Scientist: The target is a Cro/Cl family transcriptional regulator from a Gammaproteobacteria bacterium, possibly just one domain of it.
Target sequence: MQGVPLKQLVAELGPAKVGKMLGVSHQGITKAVEAGRDIVITLLSDGKAKGVERSEFPKAKKKAAPD
Starting nanobody, numbered straight along the chain: DVQLVESGGGLVQAGGSLRVSCAASGRTSDIIVVGWFRQAPGKEREFVAAIIWSSGSTYYADSVKGRFTISRDSAKNTVYLQMNSLKPEDTAVYYCAAIEVPDDDNDDSYEASYYWGQGTQVTVSS

Predicted complex (target, then binder):
């Protein structure tokens, strides 16, 4: 799989299995999804899964949350 | 352990079709993903297609979208790659791969296991 959003893969497999596939605790996976991190999952040429966090180029300024 | 055996490779003319199979045996209950990769002479091995075991969701490399279809037969623990509209550029050894994740309650375990078949040759002549 190439470029599958982390949230989609977690919906299909659950955070525990995704965590074990990536070498990350299931809590770490859940936190990344809840935070809305833009992470995509790819299969490498050795068959291992890898998460890649995308960022804008150039980087957009983050709006401050209202008080 | 999981063993993967590919079959169905051969020689086919451009524009033709071929189906390759990947039979899984051994302890297969914890497989979560099965995929196909290929390696042409002088090139790095590349991803072709994958299927999520539980959901049946499928994913493809851009170079094969619309021409190749991955599917599974859960009763036979077998994954298929149907290759249509074949091109000489599809010539490669096709490898089946699987990801296994233990189905246990131990949150401290992050180990996945990775399995590969021996490959099956697909040759597309012009």
């Amino acid at each position: 799989m190439q470029g599958v959003p982390l949230k989609q893969l977690v919906a299909e497999l659950g955070p525990a299995k995704v965590g074990k596939m990536l070498g990350v605790s299931h809590q770490g996976i859940t936190k990344a999804v809840e935070a809305g991190r833009d992470i995509v999952i790819t299969l490498l040429s050795d068959g291992k899964a890898k998460g890649v966090e995308r960022s804008e180029f150039p980087k957009a300024k983050k709006k401050a949350a209202p008080d | 352990d999981v063993q993967l055996v590919e079959s169905g490779g051969g020689l086919v003319q451009a524009g033709g079709s071929l189906r390759v199979s990947c039979a899984a045996s051994g302890r297969t209950s914890d497989i979560i993903v099965v995929g196909w990769f290929r390696q042409a002479p002088g090139k790095e091995r590349e991803f072709v297609a994958a299927i999520i075991w539980s959901s049946g969701s499928t994913y493809y490399a851009d170079s094969v979208k619309g021409r190749f279809t991955i599917s599974r037969d859960s009763a036979k623990n077998t994954v298929y790659l149907q290759m249509n509209s074949l091109k000489p550029e599809d010539t490669a050894v096709y490898y089946c791969a699987a990801i296994e994740v233990p189905d246990d309650d131990n949150d401290d375990s992050y180990e996945a296991s990775y399995y590969w078949g021996q490959g099956t040759q697909v040759t597309v002549s012009s």

Colleague: Every structure and every outcome here comes from a model; none has been measured.

Scientist: Trial 1 makes three substitutions in the nanobody: Ile32 to Val in CDR1, and Ile99 to Phe and Tyr114 to Pro in CDR3. Ile32 packs against target Leu13 and Met21, Ile99 against Met21, and Tyr114 against Gly47 and Lys48. What happens?

Colleague: The variant underperforms the baseline in silico, so the starting design stays. The model finds no reliable placement for any of the three new side chains. One plausible factor is that proline lacks the aromatic ring Tyr114 lays on the target, though the trial can't separate the three.

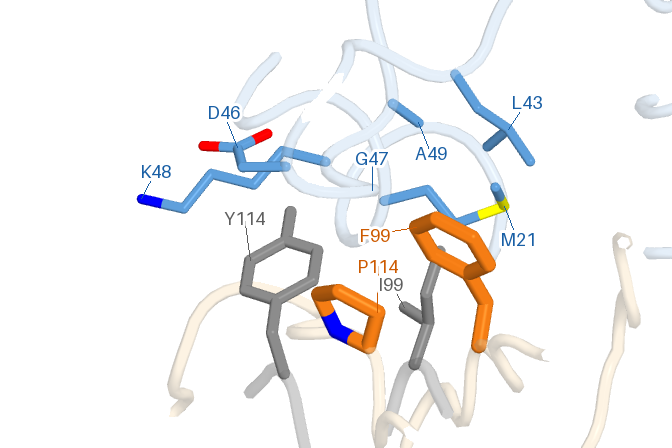
Close-up of Tyr114 to Pro and Ile99 to Phe, old side chains gray, new ones orange, and target residues Met21, Leu43, Asp46, Gly47, Lys48 and Ala49 blue. Each close-up shows one of several predicted models, with close polar atoms joined by dashes; the discussion ignores those that don't recur across predictions.

Scientist: Trial 2 stays in CDR3: Ile99 to Phe again, Ser109 to Asn and Tyr110 to Phe. Ser109 only grazes target Lys20, while Tyr110 packs against Gly23, Val24 and Ser25.

Colleague: This one also underperforms in silico, and the baseline is unchanged. None of the new residues gets a trustworthy position. Phe99 is common to both trials so far, so its extra bulk against Met21 may be a poor fit, but it has never been tested alone.

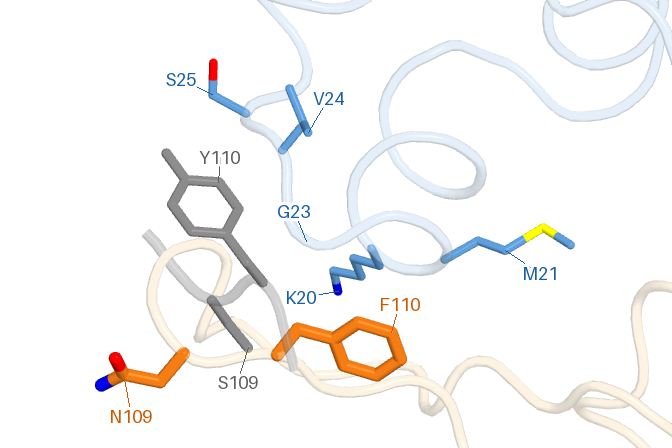
Close-up of Tyr110 to Phe and Ser109 to Asn, with target residues Lys20, Met21, Gly23, Val24 and Ser25.

Scientist: Trial 3 moves to CDR2, with Ala50 to Glu and Ser54 to Asn. Ala50 lightly meets target Leu43; Ser54 does the same with Glu12 and Leu13.

Colleague: Predicted binding is worse than the baseline's, so neither substitution is kept. The new contacts can't be read with confidence. A likely problem is Glu50, which would set a negative charge beside greasy Leu43.

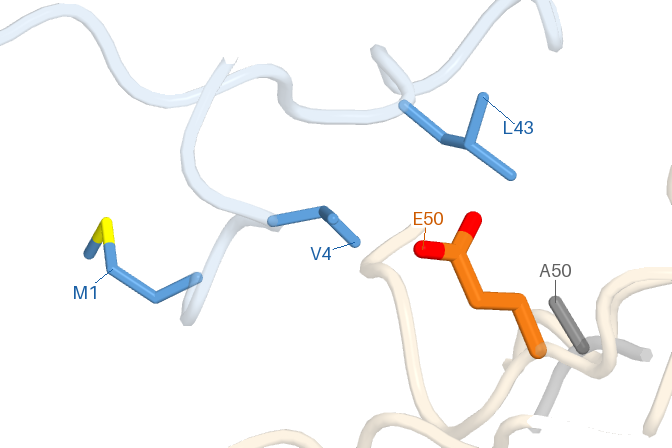
Close-up of Ala50 to Glu, with target residues Met1, Val4 and Leu43.

Scientist: Trial 4 combines Tyr59 to Gly in CDR2 with Asn106 to Phe and Glu111 to Gly in CDR3. Tyr59 packs on target Val4 and hydrogen-bonds to Gln8 and Glu12; the other two merely brush Lys20.

Colleague: It performs on a par with the baseline in silico, and the baseline stays. Gly59 keeps only a faint touch on Gln2, Phe106 finds no lasting partner, and Gly111 still skims Lys20. Elsewhere, Ile52 gains packing on Leu9 while Tyr110 loses Gly23, Val24 and Ser25. Perhaps Tyr59's hydrogen bonds are less essential than they look.

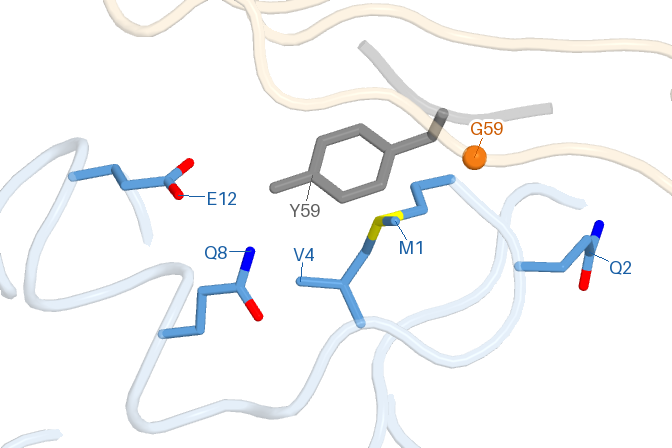
Close-up of Tyr59 to Gly, with target residues Met1, Gln2, Val4, Gln8 and Glu12.

Scientist: Trial 5 tries leucine at that position, Tyr59 to Leu, together with Ser55 to Asn, also in CDR2. Ser55 hydrogen-bonds to target Glu12.

Colleague: It underperforms by a wide margin in silico, and both substitutions are dropped. The model can't place either residue dependably. Leucine can't replace the tyrosine's hydrogen bonds, but neither could Gly59, which held level. That loss alone is therefore a weak explanation, and the contacts don't offer a better one.

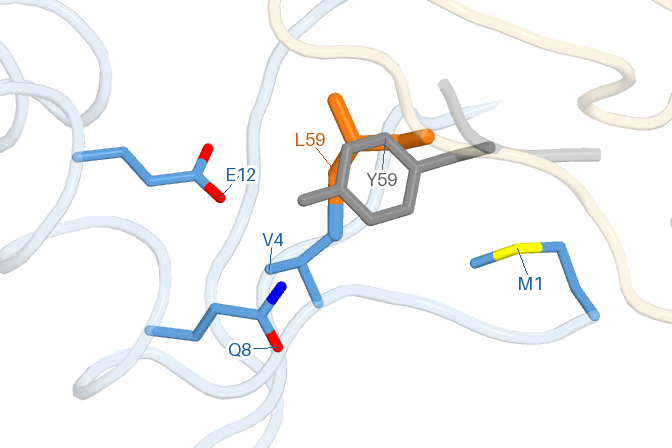
Close-up of Tyr59 to Leu, with target residues Met1, Val4, Gln8 and Glu12.

Scientist: In trial 6, Val33 in CDR1 goes to Tyr, Ile52 in CDR2 to Arg, and Pro102 in CDR3 to Asp. Val33 sits lightly by target Met21 and Leu43, Ile52 packs on Leu13, and Pro102 just reaches Lys20.

Colleague: The variant falls far below the baseline in silico, which therefore stands. No new contact is clear enough to interpret. Arg52 is a reasonable suspect, since it would bring a positive charge to a spot where isoleucine meets a greasy leucine.

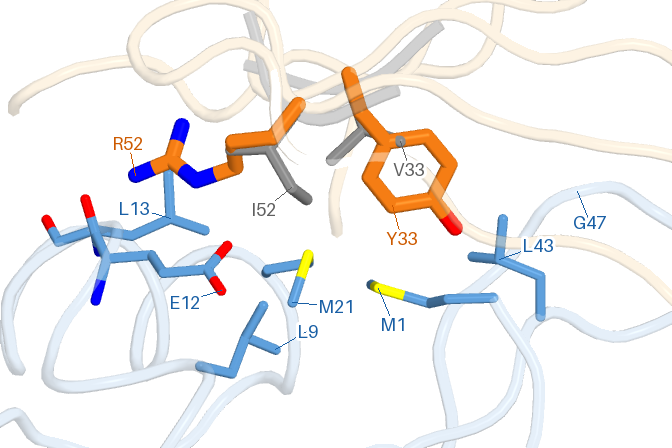
Close-up of Ile52 to Arg and Val33 to Tyr, the variant laid onto the earlier design's pose, with target residues Met1, Leu9, Glu12, Leu13, Met21, Leu43 and Gly47.

Scientist: Trial 7 has two CDR3 substitutions, Tyr110 to Asn and Ala112 to Trp. Tyr110 packs on target Gly23, Val24 and Ser25; Ala112 lies close to Lys20 and Met21 without gripping either.

Colleague: It badly underperforms in silico, so the baseline holds. Neither newcomer has a believable pose. Tryptophan is far larger than alanine, so crowding at position 112 may contribute, alongside the loss of Tyr110's ring.

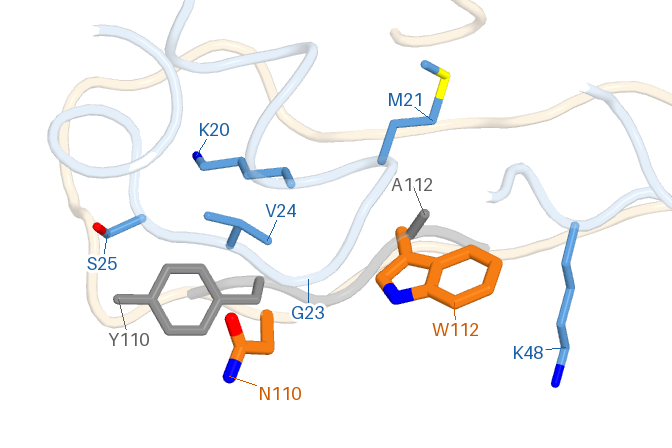
Close-up of Ala112 to Trp and Tyr110 to Asn, the variant laid onto the earlier design's pose, with target residues Lys20, Met21, Gly23, Val24, Ser25 and Lys48.

Scientist: Trial 8 returns to Ile32 to Val and adds Ser109 to Glu and Ala112 to Asp. Could two acids near target Lys20 help?

Colleague: Not in this combination: it underperforms in silico, and nothing carries forward. The model leaves all three residues without a firm position. Opposite charges attract, but Asp112 would also sit near greasy Met21, which may offset any gain.

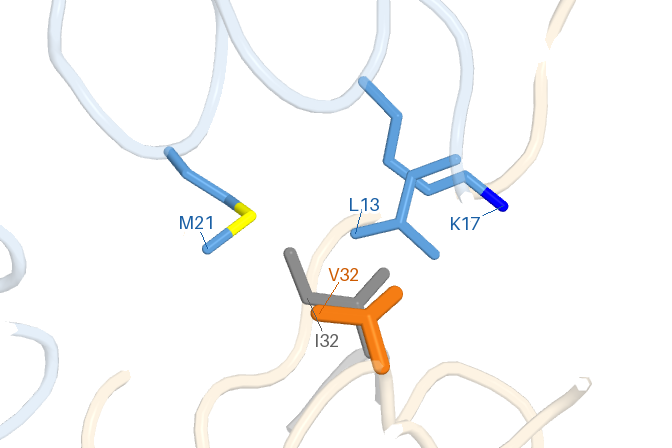
Close-up of Ile32 to Val, with target residues Leu13, Lys17 and Met21.

Scientist: Trial 9 takes Ser57 to Thr in CDR2, and Ile99 to Asp and Val101 to Ile in CDR3. Ser57 hydrogen-bonds to target Glu12, Ile99 packs on Met21, and Val101 packs on Lys20.

Colleague: It lands far behind the baseline in silico, and the starting design remains in place. No replacement contacts can be assigned. Asp99 probably hurts, because it swaps a greasy side chain facing Met21 for a charged one.

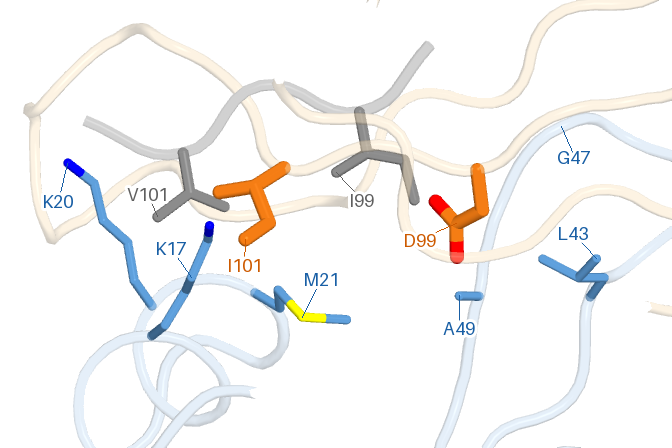
Close-up of Val101 to Ile and Ile99 to Asp, with target residues Lys17, Lys20, Met21, Leu43, Gly47 and Ala49.

Scientist: Trial 10 is all CDR2: Ile52 to Tyr, Ser54 to Asn and Tyr59 to Asn. Ile52 packs on target Leu13, Ser54 barely meets Glu12 and Leu13, and Tyr59 has its packing on Val4 and hydrogen bonds to Gln8 and Glu12.

Colleague: It outperforms the baseline in silico, so all three substitutions carry forward. Tyr52 now packs on Val4, Leu9 and Met21, and Asn59 on Gly3 and Val4, while Asn54 has no lasting contact. Val33 and Ala50 both gain packing on Leu43, and Ser57 gains a hydrogen bond to Gln8. Tyr52's broad ring may cover more of the greasy surface, but the trial doesn't isolate it.

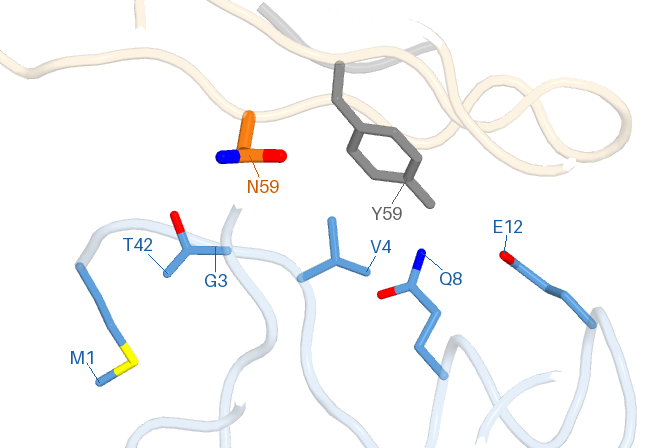
Close-up of Tyr59 to Asn, with target residues Met1, Gly3, Val4, Gln8, Glu12 and Thr42.

Scientist: With Tyr52, Asn54 and Asn59 in the baseline, trial 11 tests Ala50 to Phe and Ser57 to Gln. Ala50 packs on target Leu43; Ser57 packs on Val4 and hydrogen-bonds to Gln8 and Glu12.

Colleague: The pair underperforms heavily in silico, and the baseline keeps Ala50 and Ser57. The modelled contacts are too uncertain to read. Both new side chains are much larger, so a lack of room is the simplest guess.

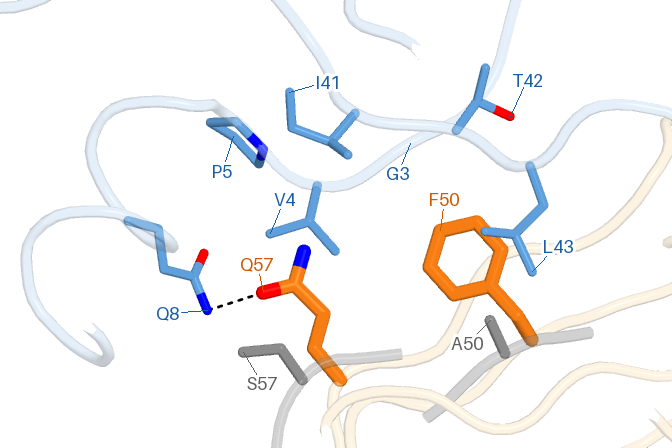
Close-up of Ser57 to Gln and Ala50 to Phe, with target residues Gly3, Val4, Pro5, Gln8, Ile41, Thr42 and Leu43.

Scientist: Trial 12 changes CDR3, with Val101 to Pro and Asp107 to Arg. Val101 packs on target Lys17, Lys20 and Met21, and Asp107 hydrogen-bonds to His26.

Colleague: Predicted performance drops far below the baseline, which is retained. Neither residue is placed convincingly. Proline restricts the backbone, so it may disturb the loop's shape, though Arg107's reversed charge could matter too.

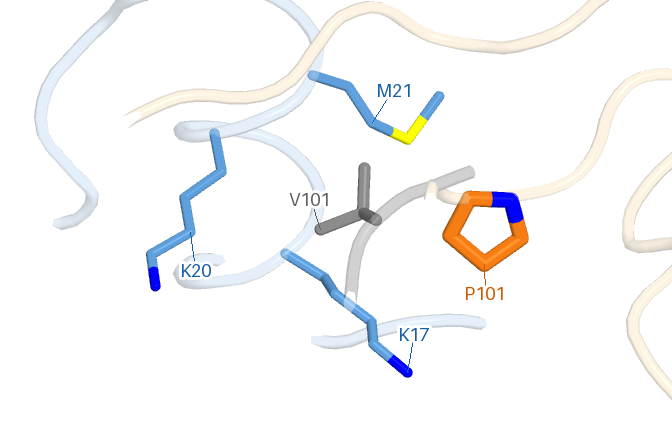
Close-up of Val101 to Pro, with target residues Lys17, Lys20 and Met21.

Scientist: Trial 13 sets Gly35 to Gln in CDR1, with Ile99 to Pro and Tyr114 to Gln in CDR3. Gly35 just reaches target Leu43, Ile99 packs on Met21, Lys48 and Ala49, and Tyr114 on Gly47 and Lys48.

Colleague: This is another large shortfall in silico, and no substitution is adopted. The model offers no dependable contacts for them. Gln114, like Pro114 before it, removes the aromatic ring, which may be part of the cost.

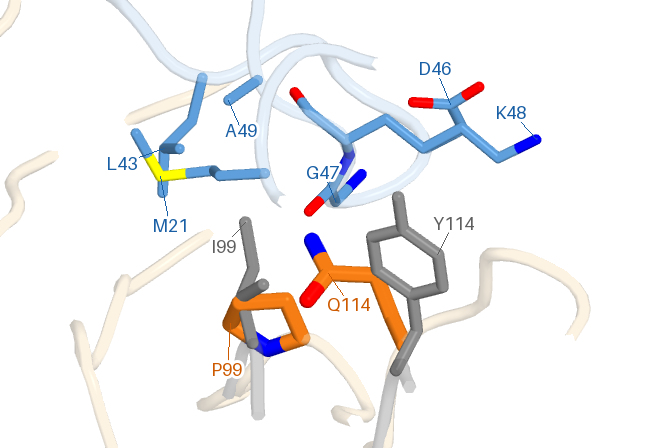
Close-up of Tyr114 to Gln and Ile99 to Pro, the variant laid onto the earlier design's pose, with target residues Met21, Leu43, Asp46, Gly47, Lys48 and Ala49.

Scientist: Trial 14 pairs two CDR1 substitutions, Val33 to Tyr and Gly35 to Lys, with Tyr114 to Lys in CDR3. Val33 packs on target Leu43, and the other two keep the contacts just described.

Colleague: It underperforms the baseline by a large margin in silico, so all three revert. Their poses are too doubtful to interpret. Lys114 would face target Lys48, and like charges repel, which is one likely penalty.

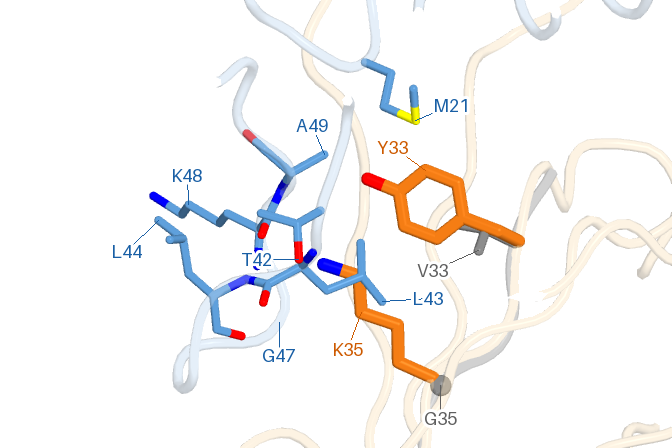
Close-up of Val33 to Tyr and Gly35 to Lys, the variant laid onto the earlier design's pose, with target residues Met21, Thr42, Leu43, Leu44, Gly47, Lys48 and Ala49.

Scientist: Trial 15 puts in Ile32 to Ala, Ser57 to Leu and Asp104 to Leu, one in each CDR. Ile32 packs on target Met21, Ser57 still serves Val4, Gln8 and Glu12, and Asp104 lies near Lys20.

Colleague: The result is far worse than the baseline in silico, which stays put. No stable new contacts emerge. Leucine can't hydrogen-bond through its side chain, so Leu57 would forfeit the links to Gln8 and Glu12.

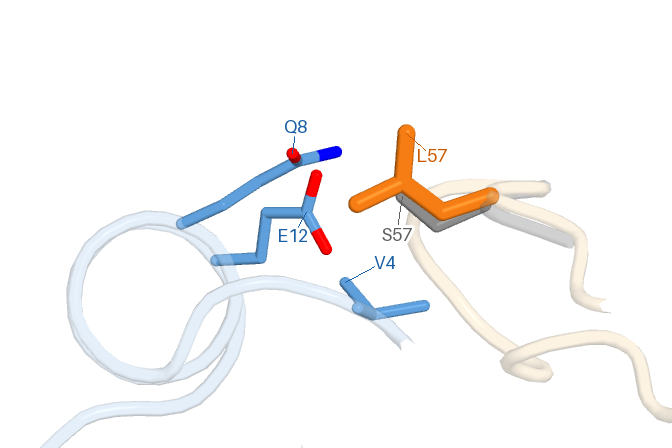
Close-up of Ser57 to Leu, the variant laid onto the earlier design's pose, with target residues Val4, Gln8 and Glu12.

Scientist: Trial 16 has Ser55 to Gly in CDR2 and Ser109 to Asp in CDR3. Ser55 packs on and hydrogen-bonds to target Glu12; Ser109 has no steady partner.

Colleague: It outperforms the baseline by a wide margin in silico, and both substitutions are kept. Gly55 only skims Glu12, and Asp109 makes no lasting contact. Elsewhere, Ile32 adds packing on Lys17, and Pro102's backbone gains a hydrogen bond to Lys20. Those gains seem modest for so large a change, so the contacts don't fully explain it.

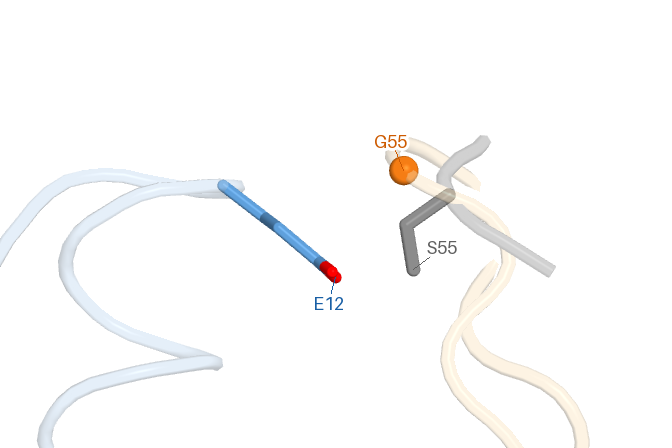
Close-up of Ser55 to Gly, with target residue Glu12.

Scientist: That was the last trial. Which design is best overall?

Colleague: The one from trial 16. It carries Tyr52, Asn54, Gly55, Asn59 and Asp109, and far outperforms the starting design in silico. The model is moderately confident in its interface.
Final design: DVQLVESGGGLVQAGGSLRVSCAASGRTSDIIVVGWFRQAPGKEREFVAAIYWNGGSTNYADSVKGRFTISRDSAKNTVYLQMNSLKPEDTAVYYCAAIEVPDDDNDDDYEASYYWGQGTQVTVSS

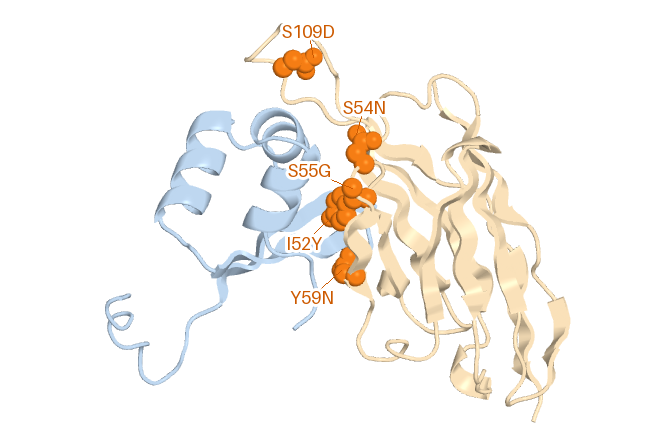
The whole final complex, target pale blue and binder pale orange, with the side chains that differ from the start shown as orange spheres.

Scientist: So what does this target want from a binder?

Colleague: The predictions favor a greasy core: Ile32, Val33, Tyr52, Ile99 and Val101 around target Leu9, Leu13, Met21 and Leu43. Every replacement tried at 32, 33, 99 or 101 came in a losing combination, including valine for Ile32 and isoleucine for Val101, so even close relatives are doubtful. At 52, tyrosine appeared in a winning set and arginine in a losing one.

Small residues are favored at 35, 50 and 57, where every larger one tried lost. Ser57 also hydrogen-bonds to Gln8 and Glu12. Tyr114 is best left aromatic against Gly47 and Lys48. Acidic Asp104 suits Lys20, with which it forms a modelled salt bridge.

Position 59 is more forgiving: asparagine was in a winning set and glycine in a level one, though leucine was in a heavy loss. At 55, glycine was in a win and asparagine in a loss. Asp109 helped make up a winning pair, yet Glu109 sat in a losing trio, so acid there is no general rule.

What to avoid is charge within the greasy core, bulk where the fit is tight, and proline at 99, 101 or 114. Since substitutions were always made together, these are leanings, not proven effects of single residues.